Mutating an antibody Fv against a putative pre-16S rRNA nuclease

The target is a putative pre-16S rRNA nuclease from Gammaproteobacteria.

Target sequence: MSQTVLGFDFGTRRIGVAVGQTQTATAQGIATLRYNQCKIPWEQIDELIQTWQPDMLVVGIAEPADGKETDFLKKTLAFSHQLTTRYGLPIRTVDERLTTQQADALIQDNTPAGKSITPRRKSLRDQLAAELILKTYLNDFRSN

Starting Fv, numbered sequentially along each chain: VH: QITLKESGPTLVKPTQTLTLTCTFSGFSPTIVVLSDSWIRQPPGKALEWLASIYRNGRKRYNPSLKSRLTVTKDTSKNQVVLTMTNMDPVDTATYYCARTDEDNDEYWGQGTLVTVSS VL: DIQMTQSPSSLSTSVGDRVTITCRASQDVDHRLAWYQQKPGKAPKLLIYDYFLFQSGVASRFSGSGSGTDFTFTISSLQPEDVATYFCQQYDGRSETFGQGTKLEIK

Predicted structure:
Amino acid sequence: MSQTVLGFDFGTRRIGVAVGQTQTATAQGIATLRYNQCKIPWEQIDELIQTWQPDMLVVGIAEPADGKETDFLKKTLAFSHQLTTRYGLPIRTVDERLTTQQADALIQDNTPAGKSITPRRKSLRDQLAAELILKTYLNDFRSN
Amino acid sequence: QITLKESGPTLVKPTQTLTLTCTFSGFSPTIVVLSDSWIRQPPGKALEWLASIYRNGRKRYNPSLKSRLTVTKDTSKNQVVLTMTNMDPVDTATYYCARTDEDNDEYWGQGTLVTVSS
Amino acid sequence: DIQMTQSPSSLSTSVGDRVTITCRASQDVDHRLAWYQQKPGKAPKLLIYDYFLFQSGVASRFSGSGSGTDFTFTISSLQPEDVATYFCQQYDGRSETFGQGTKLEIK
């Protein structure tokens, strides 16, 4: 049967969120969450979990090419652990190195020349990155 | 001083139902609790996860024991309760409760030995 | 159900030596692997979660590595207080399974 999945693009200042379905391999960006006083906005994540009732969670990670753990990888895995502990849901990680680049490229292509990226465009970038992360997972799920 | 205390019977007869209570004390009101778990350890053997209850009310059970287990939480009493039906001598073990907070810190009780014997 | 196989089952070595313990999962557990220390008559103590992240107050001589199905726990320089049984645990979201343990002694 089809499962509902939430995908997360973790960042230290913002978190992109997407929702998808395993049977159709569809994914849609639904939110960009901003930190409150440098804290992860767990209340907003709680609301998304309650609204969508996901069966599984996915978090993008950037695995280092040389095998060296980074501070950002540590924070991302700690976030992933908190998701598991907080909700008791299965969670998987997906390599996000290319999906972040793809999201940046799509946003850059639609940004007028000579202009910096706006807060609205940054929010779209985060949602698109989460969407691409979740799509990567869903494609692997159907291929297996 | 943060403590977890397991309480309940130390001797149970076969076929009876075991009820264990974990009482939490010393947690600051500002600490956000994410989950509470029950784990047992038969003498000289590996740890065995029994059940967990999460902040959102979701419960997870060891699949091999699921039909015998119930976990509940009473936040007003700072307690988590495990019920295990149809006890058997192979269920003799030290039973632990554990808690995980939002900073991924994990706290364990001292454990209580439950002996199942005629 | 996911089986966790630890090796070795016991180990006797000298203070100051490097200790390595391995844990293999029967299925991919991603990064959901923890290491525990248990001394006789005591509750287990979490040292490392998510294969390499430290629990509060854990000495820097302990470390973890690996991913997927193969994980390694290392003590860089064994101290007398490290005599204990060490367990791995997977918690991939379906169930939680512990390894049978590795008893570490000083010869």

All structures and binding effects here are computational predictions, and none comes from an experiment.

Round 1. How would you describe the impact of VL Tyr49 to Leu and VL Tyr91 to Asp on binding? Both tyrosines rest against target His81.

Result: Positive, by prediction, and this variant becomes the running best. Leu49 keeps the His81 contact, while Asp91 only grazes target Thr84. VL Arg32 replaces VL Asp50 as hydrogen-bond partner to His81, VL Asp28 gains a salt bridge to target Arg92, and VL His31 bonds to target Glu63. These rearrangements may explain the gain, but neither mutation can be credited alone.

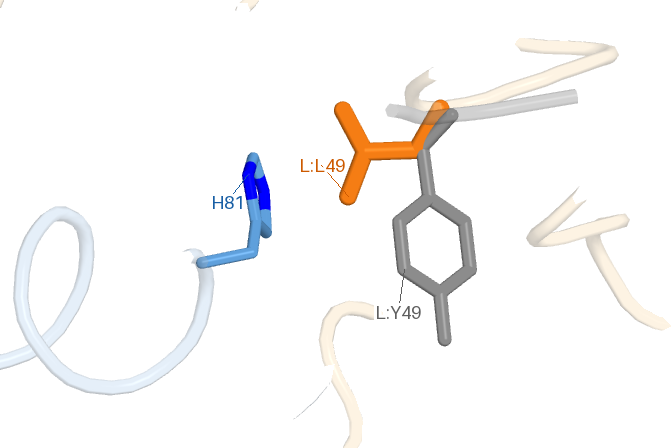
VL Tyr49 to Leu beside target His81, with the old side chain gray, the new one orange and the target blue. The close-ups each come from a single predicted structure, whose polar contacts are dashed; the text counts only contacts that most of the models share.

Round 2. What do VL Tyr51 to Met and VL Leu53 to Ile do to affinity? Tyr51 brushes target Glu69, Leu73 and Leu77, and Leu53 lies against target Ala78.

Result: They leave predicted affinity about the same, and the running best stands. Met51 makes no lasting contact, while Ile53 meets Leu77 and Ala78. A similar hydrophobic side chain probably serves this helical patch about equally well.

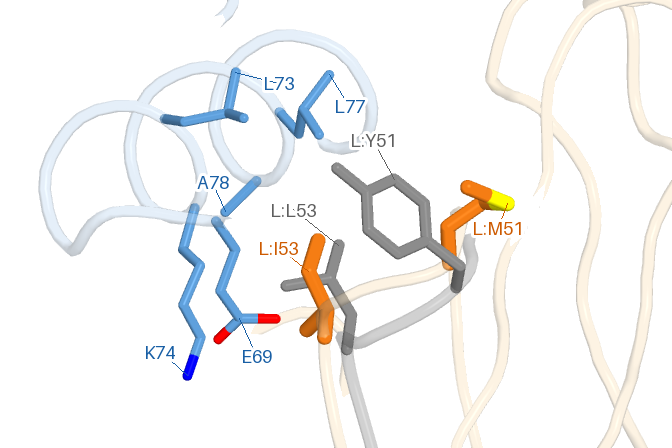
VL Tyr51 to Met and VL Leu53 to Ile, with target Glu69, Leu73, Lys74, Leu77 and Ala78.

Round 3. Does the variant with VL Arg32 to Asn and VL Leu49 to Tyr enhance binding? Arg32 hydrogen-bonds to target His81 and contacts target Thr84 and Ile91; Leu49 also touches His81.

Result: No, it reduces predicted binding and is dropped. Asn32 scarcely reaches Ile91, and the VL Asp28 salt bridge disappears, although Tyr49 and VL Asp50 engage His81. Losing the long reach of arginine is a plausible cause.

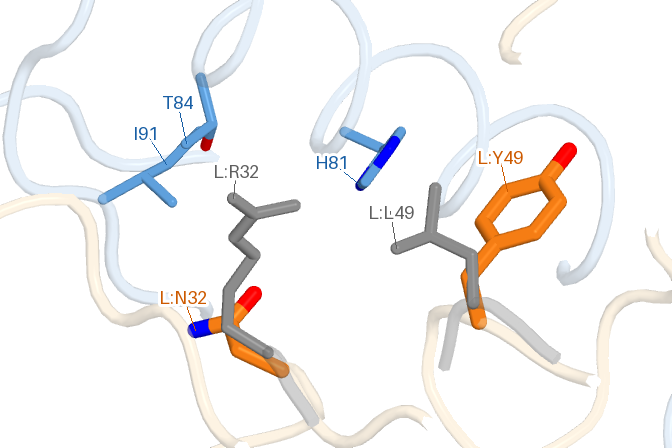
VL Arg32 to Asn and VL Leu49 to Tyr, with target His81, Thr84 and Ile91.

Round 4. What happens to binding if we go with VL Asp28 to Tyr and VL Asp30 to Thr? In CDR-L1, Asp28 forms a salt bridge with target Arg92, and Asp30 hydrogen-bonds to the backbone and side chain of target Thr93.

Result: Predicted binding gets weaker, so neither mutation is kept. Tyr28 has no stable partner, and Thr30 only skims the target strand from Ile91 to Thr93. Carboxylates probably suit this strand because they accept hydrogen bonds beside a positive charge.

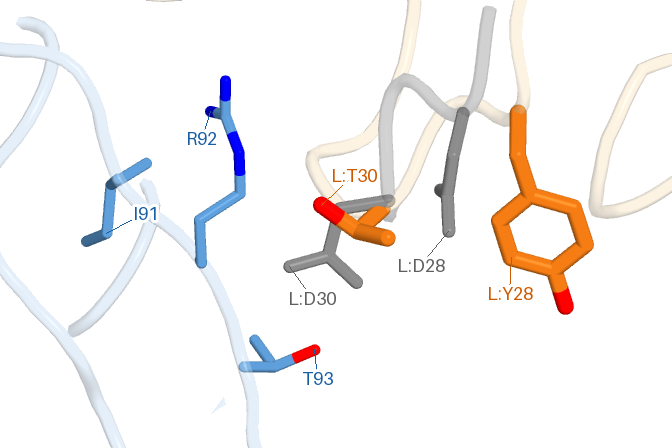
VL Asp28 to Tyr and VL Asp30 to Thr, with target Ile91, Arg92 and Thr93.

Round 5. How would you describe the impact of VL Tyr51 to Phe and VL Phe52 to Tyr? In CDR-L2, Tyr51 touches the target lightly, while Phe52 sits against target Glu69, Lys74 and Leu77.

Result: Negligible, by prediction, and the running best is unchanged. Phe51 holds no steady contact, and Tyr52 still covers Lys74 and Leu77. The ring at VL 52 seems to do its job with or without a hydroxyl.

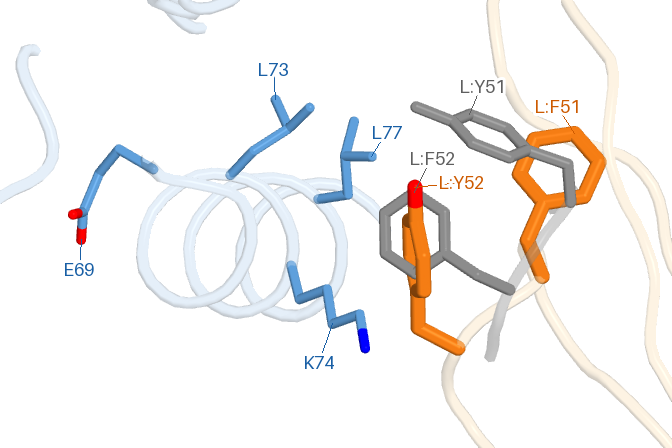
VL Tyr51 to Phe and VL Phe52 to Tyr, with target Glu69, Leu73, Lys74 and Leu77.

Round 6. What do VL Leu49 to Tyr and VL Asp92 to Asn do to affinity? The framework residue Leu49 contacts target His81, and Asp92 grazes target Pro90 and Ile91.

Result: They leave computed affinity essentially alone and are not adopted. Both replacements keep those contacts, and VL Asp50 also settles against His81. This suggests that VL 49 accepts either side chain in this setting.

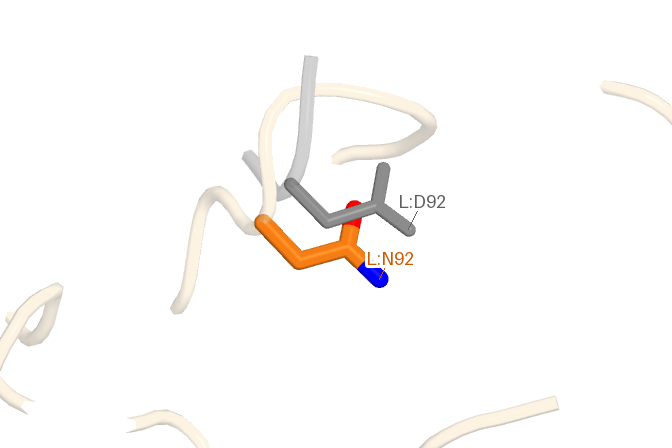
VL Asp92 to Asn, with no target residue near enough to be drawn.

Round 7. Does the variant with VL Asp91 to Asn and VL Gly93 to Asp enhance binding? Both CDR-L3 residues brush target Thr84, and Gly93 also skims target Gly88, Leu89 and Pro90.

Result: No, it reduces modelled binding and is set aside. Asn91 still grazes Thr84. VL Asp93 and VL Asp92 form salt bridges to target Arg92, while VL Asp28 loses its own. These contacts do not explain the decline, though the loop may need glycine's flexibility.

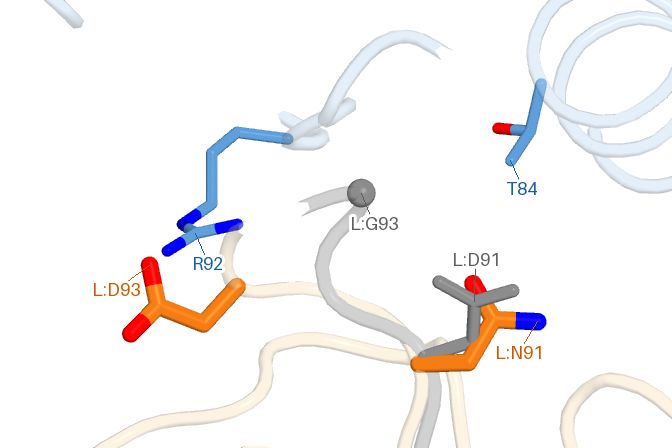
VL Asp91 to Asn and VL Gly93 to Asp near target Thr84 and Arg92, with the old binder laid onto the new pose.

Round 8. What happens if we go with VH Val32 to Ser and VL Asp91 to Tyr? Val32, in CDR-H1, has no regular target contact, and Asp91 just reaches target Thr84.

Result: Predicted binding improves, giving a new running best. Ser32 also lacks a steady contact, while the restored Tyr91 lies against target His81. VL Arg32 lets go of His81 and the VL Asp28 salt bridge is lost, but VH gains contacts with target Gln82, Arg86 and Tyr87. Aromatic packing and a better-seated VH may both contribute; the mutations' shares cannot be separated.

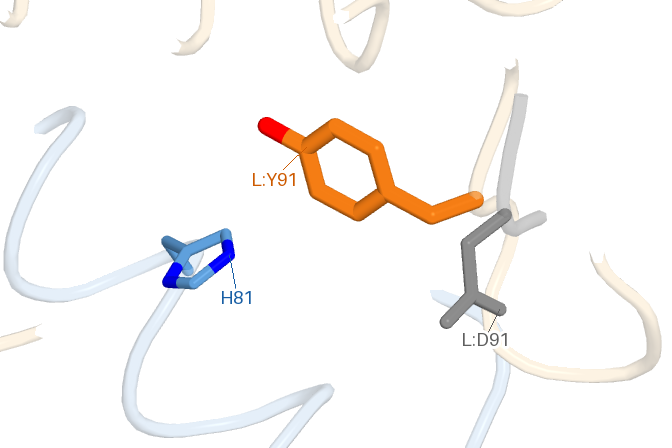
VL Asp91 to Tyr, with target His81.

Round 9. How would you describe the impact of VH Tyr54 to His and VL Gly93 to Gln? Tyr54, in CDR-H2, covers target Thr85, Tyr87 and Gly88, and Gly93 lightly touches target Thr84 and the loop from Gly88 to Pro90.

Result: Strongly negative, by prediction, so the running best stands. The Fv cannot be placed reliably on the target, leaving no contacts to interpret. A smaller ring at VH 54 or added bulk at VL 93 could be responsible.

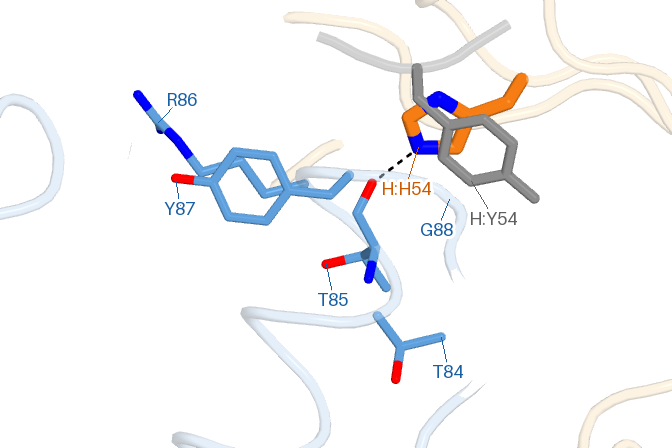
VH Tyr54 to His, with target Thr84 through Gly88.

Round 10. What do VH Arg58 to Phe and VL Asp50 to Met do to affinity? Arg58 hydrogen-bonds to the backbone of target Tyr87 and lies along target Gly88 and Leu89; Asp50 grazes target Leu77.

Result: They sharply reduce predicted affinity and are dropped. No dependable pose emerges. Phenylalanine cannot donate a side-chain hydrogen bond, which may matter, but the methionine could also be at fault.

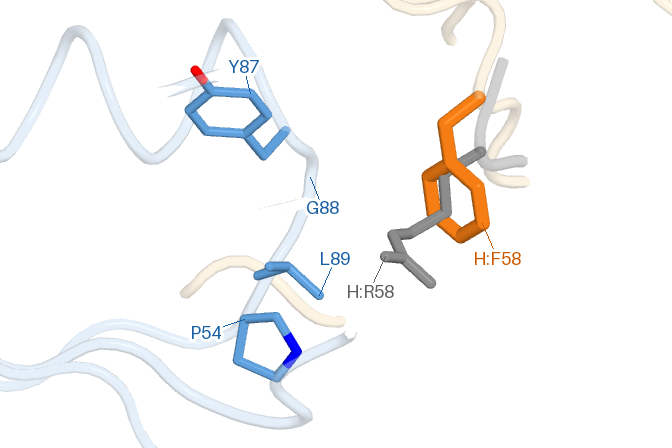
VH Arg58 to Phe, with target Pro54, Tyr87, Gly88 and Leu89.

Round 11. Does the variant with VH Leu34 to Ile and VH Asn104 to His enhance binding? Leu34 contacts target Gln82, Thr85 and Arg86. Asn104, in CDR-H3, hydrogen-bonds to target His81 and the backbone of target Ala78.

Result: No, it greatly reduces predicted binding and is not kept. Ile34 retains only Arg86, His104 bonds to Gln82 and Thr85 instead, and CDR-H2 loses contacts with target Arg86 and Tyr87. The altered shapes may unseat VH from this helix despite the new bonds.

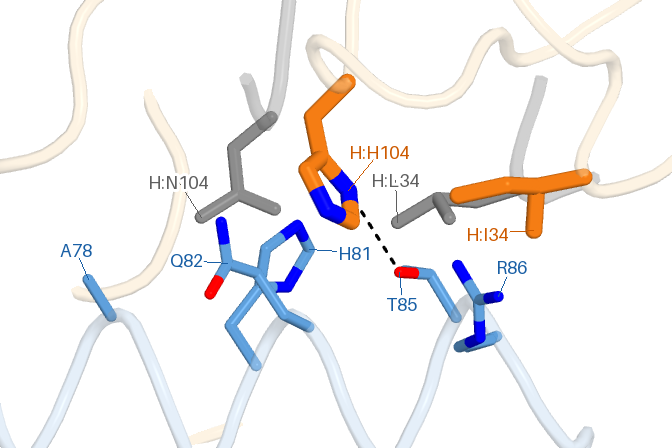
VH Leu34 to Ile and VH Asn104 to His, with target Ala78, His81, Gln82, Thr85 and Arg86.

Round 12. What happens if we go with VH Asn104 to Glu and VL Leu49 to Tyr? Both residues touch target His81, and Asn104 hydrogen-bonds to it and to the target Ala78 backbone.

Result: Predicted binding gets much weaker, and the running best stays. There is no trustworthy pose to inspect. Since Tyr49 appears tolerated in round 6, suspicion falls on glutamate, which is longer, charged and lacks asparagine's hydrogen-bond donor.

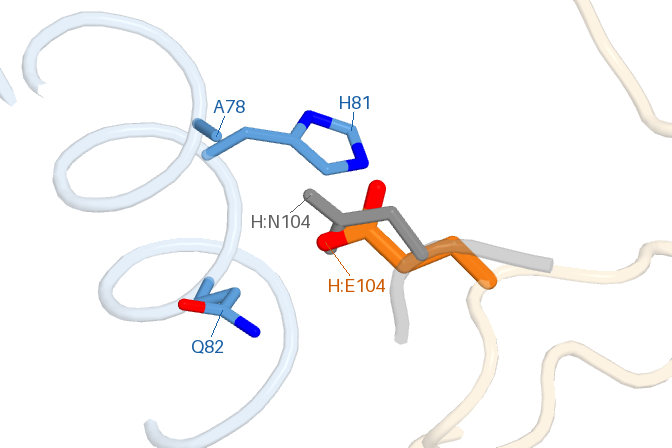
VH Asn104 to Glu, with target Ala78, His81 and Gln82.

Round 13. How would you describe the impact of VH Leu34 to Tyr and VH Asn56 to Leu? Leu34 rests on target Gln82, Thr85 and Arg86, while Asn56 touches target Tyr87 and bonds to its backbone.

Result: Positive, by prediction, and both mutations enter the running best. Tyr34 keeps the old contacts and adds hydrogen bonds to target Trp42 and Arg86. Leu56 gives up the backbone bond but nestles among target Asp46, Ile49, Gln50 and Tyr87. Together they probably help by extending polar and hydrophobic contact onto neighboring helical surface.

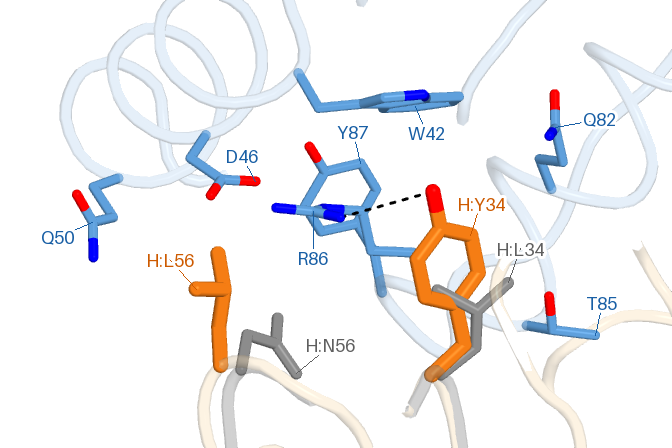
VH Leu34 to Tyr and VH Asn56 to Leu, with target Trp42, Asp46, Gln50, Arg86 and Tyr87.

Round 14. What do VH Tyr34 to Gln and VH Tyr54 to Gln do to affinity? Tyr34 bonds to target Trp42 and Arg86, and Tyr54 spans target Thr85 through Gly88.

Result: They leave predicted affinity roughly unchanged, so the tyrosines stay. Gln34 hydrogen-bonds to target Thr85, Arg86 and the Gln82 backbone. Gln54 bonds to the Thr85 backbone and still contacts target Tyr87 and Gly88. New polar contacts seem to offset the lost rings.

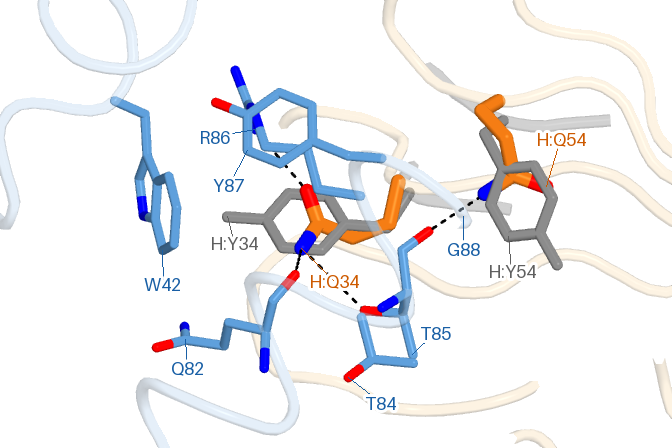
VH Tyr34 to Gln and VH Tyr54 to Gln, with target Trp42, Gln82 and Thr84 through Gly88.

The overall best is the round 13 design, predicted to bind far better than the start. It carries VH Val32 to Ser, VH Leu34 to Tyr, VH Asn56 to Leu and VL Tyr49 to Leu.

Final sequence: VH: QITLKESGPTLVKPTQTLTLTCTFSGFSPTISVYSDSWIRQPPGKALEWLASIYRLGRKRYNPSLKSRLTVTKDTSKNQVVLTMTNMDPVDTATYYCARTDEDNDEYWGQGTLVTVSS VL: DIQMTQSPSSLSTSVGDRVTITCRASQDVDHRLAWYQQKPGKAPKLLILDYFLFQSGVASRFSGSGSGTDFTFTISSLQPEDVATYFCQQYDGRSETFGQGTKLEIK

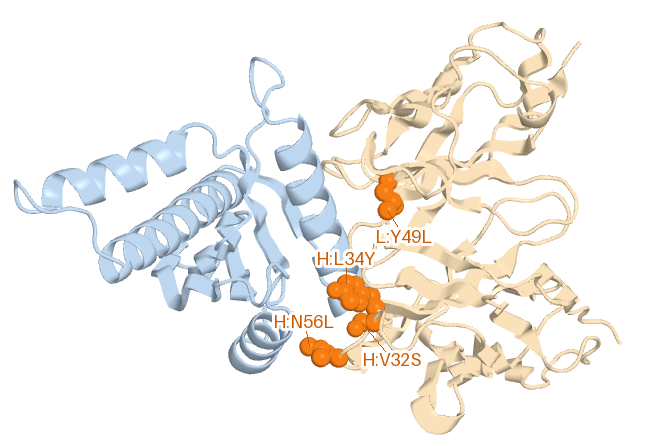
The final complex, with the target pale blue, the binder pale orange and side chains that differ from the start as orange spheres.

The predictions favor a binder that covers the target helix from Leu73 to Tyr87 and the loop and strand after it. In VH, they favor side chains able to both pack and hydrogen-bond at 34 and 54 (paired tyrosines or paired glutamines), leucine at 56 toward target Ile49 and Tyr87, and hydrogen-bond donors to the target backbone at Arg58 and Asn104.

In VL, they favor Asp30 against target Thr93, the long Arg32 against target Ile91, and Leu49 and Tyr91 around target His81. An aromatic at VL 52 and an aliphatic at VL 53 suit the patch around target Leu77.

The predictions disfavor variants with His or Glu at VH 104, Ile at VH 34, His at VH 54 or Phe at VH 58, and those replacing VL Asp28, Asp30, Arg32, Asp50 or Gly93. Each warning rests on paired mutations, so blame for any single one remains an inference.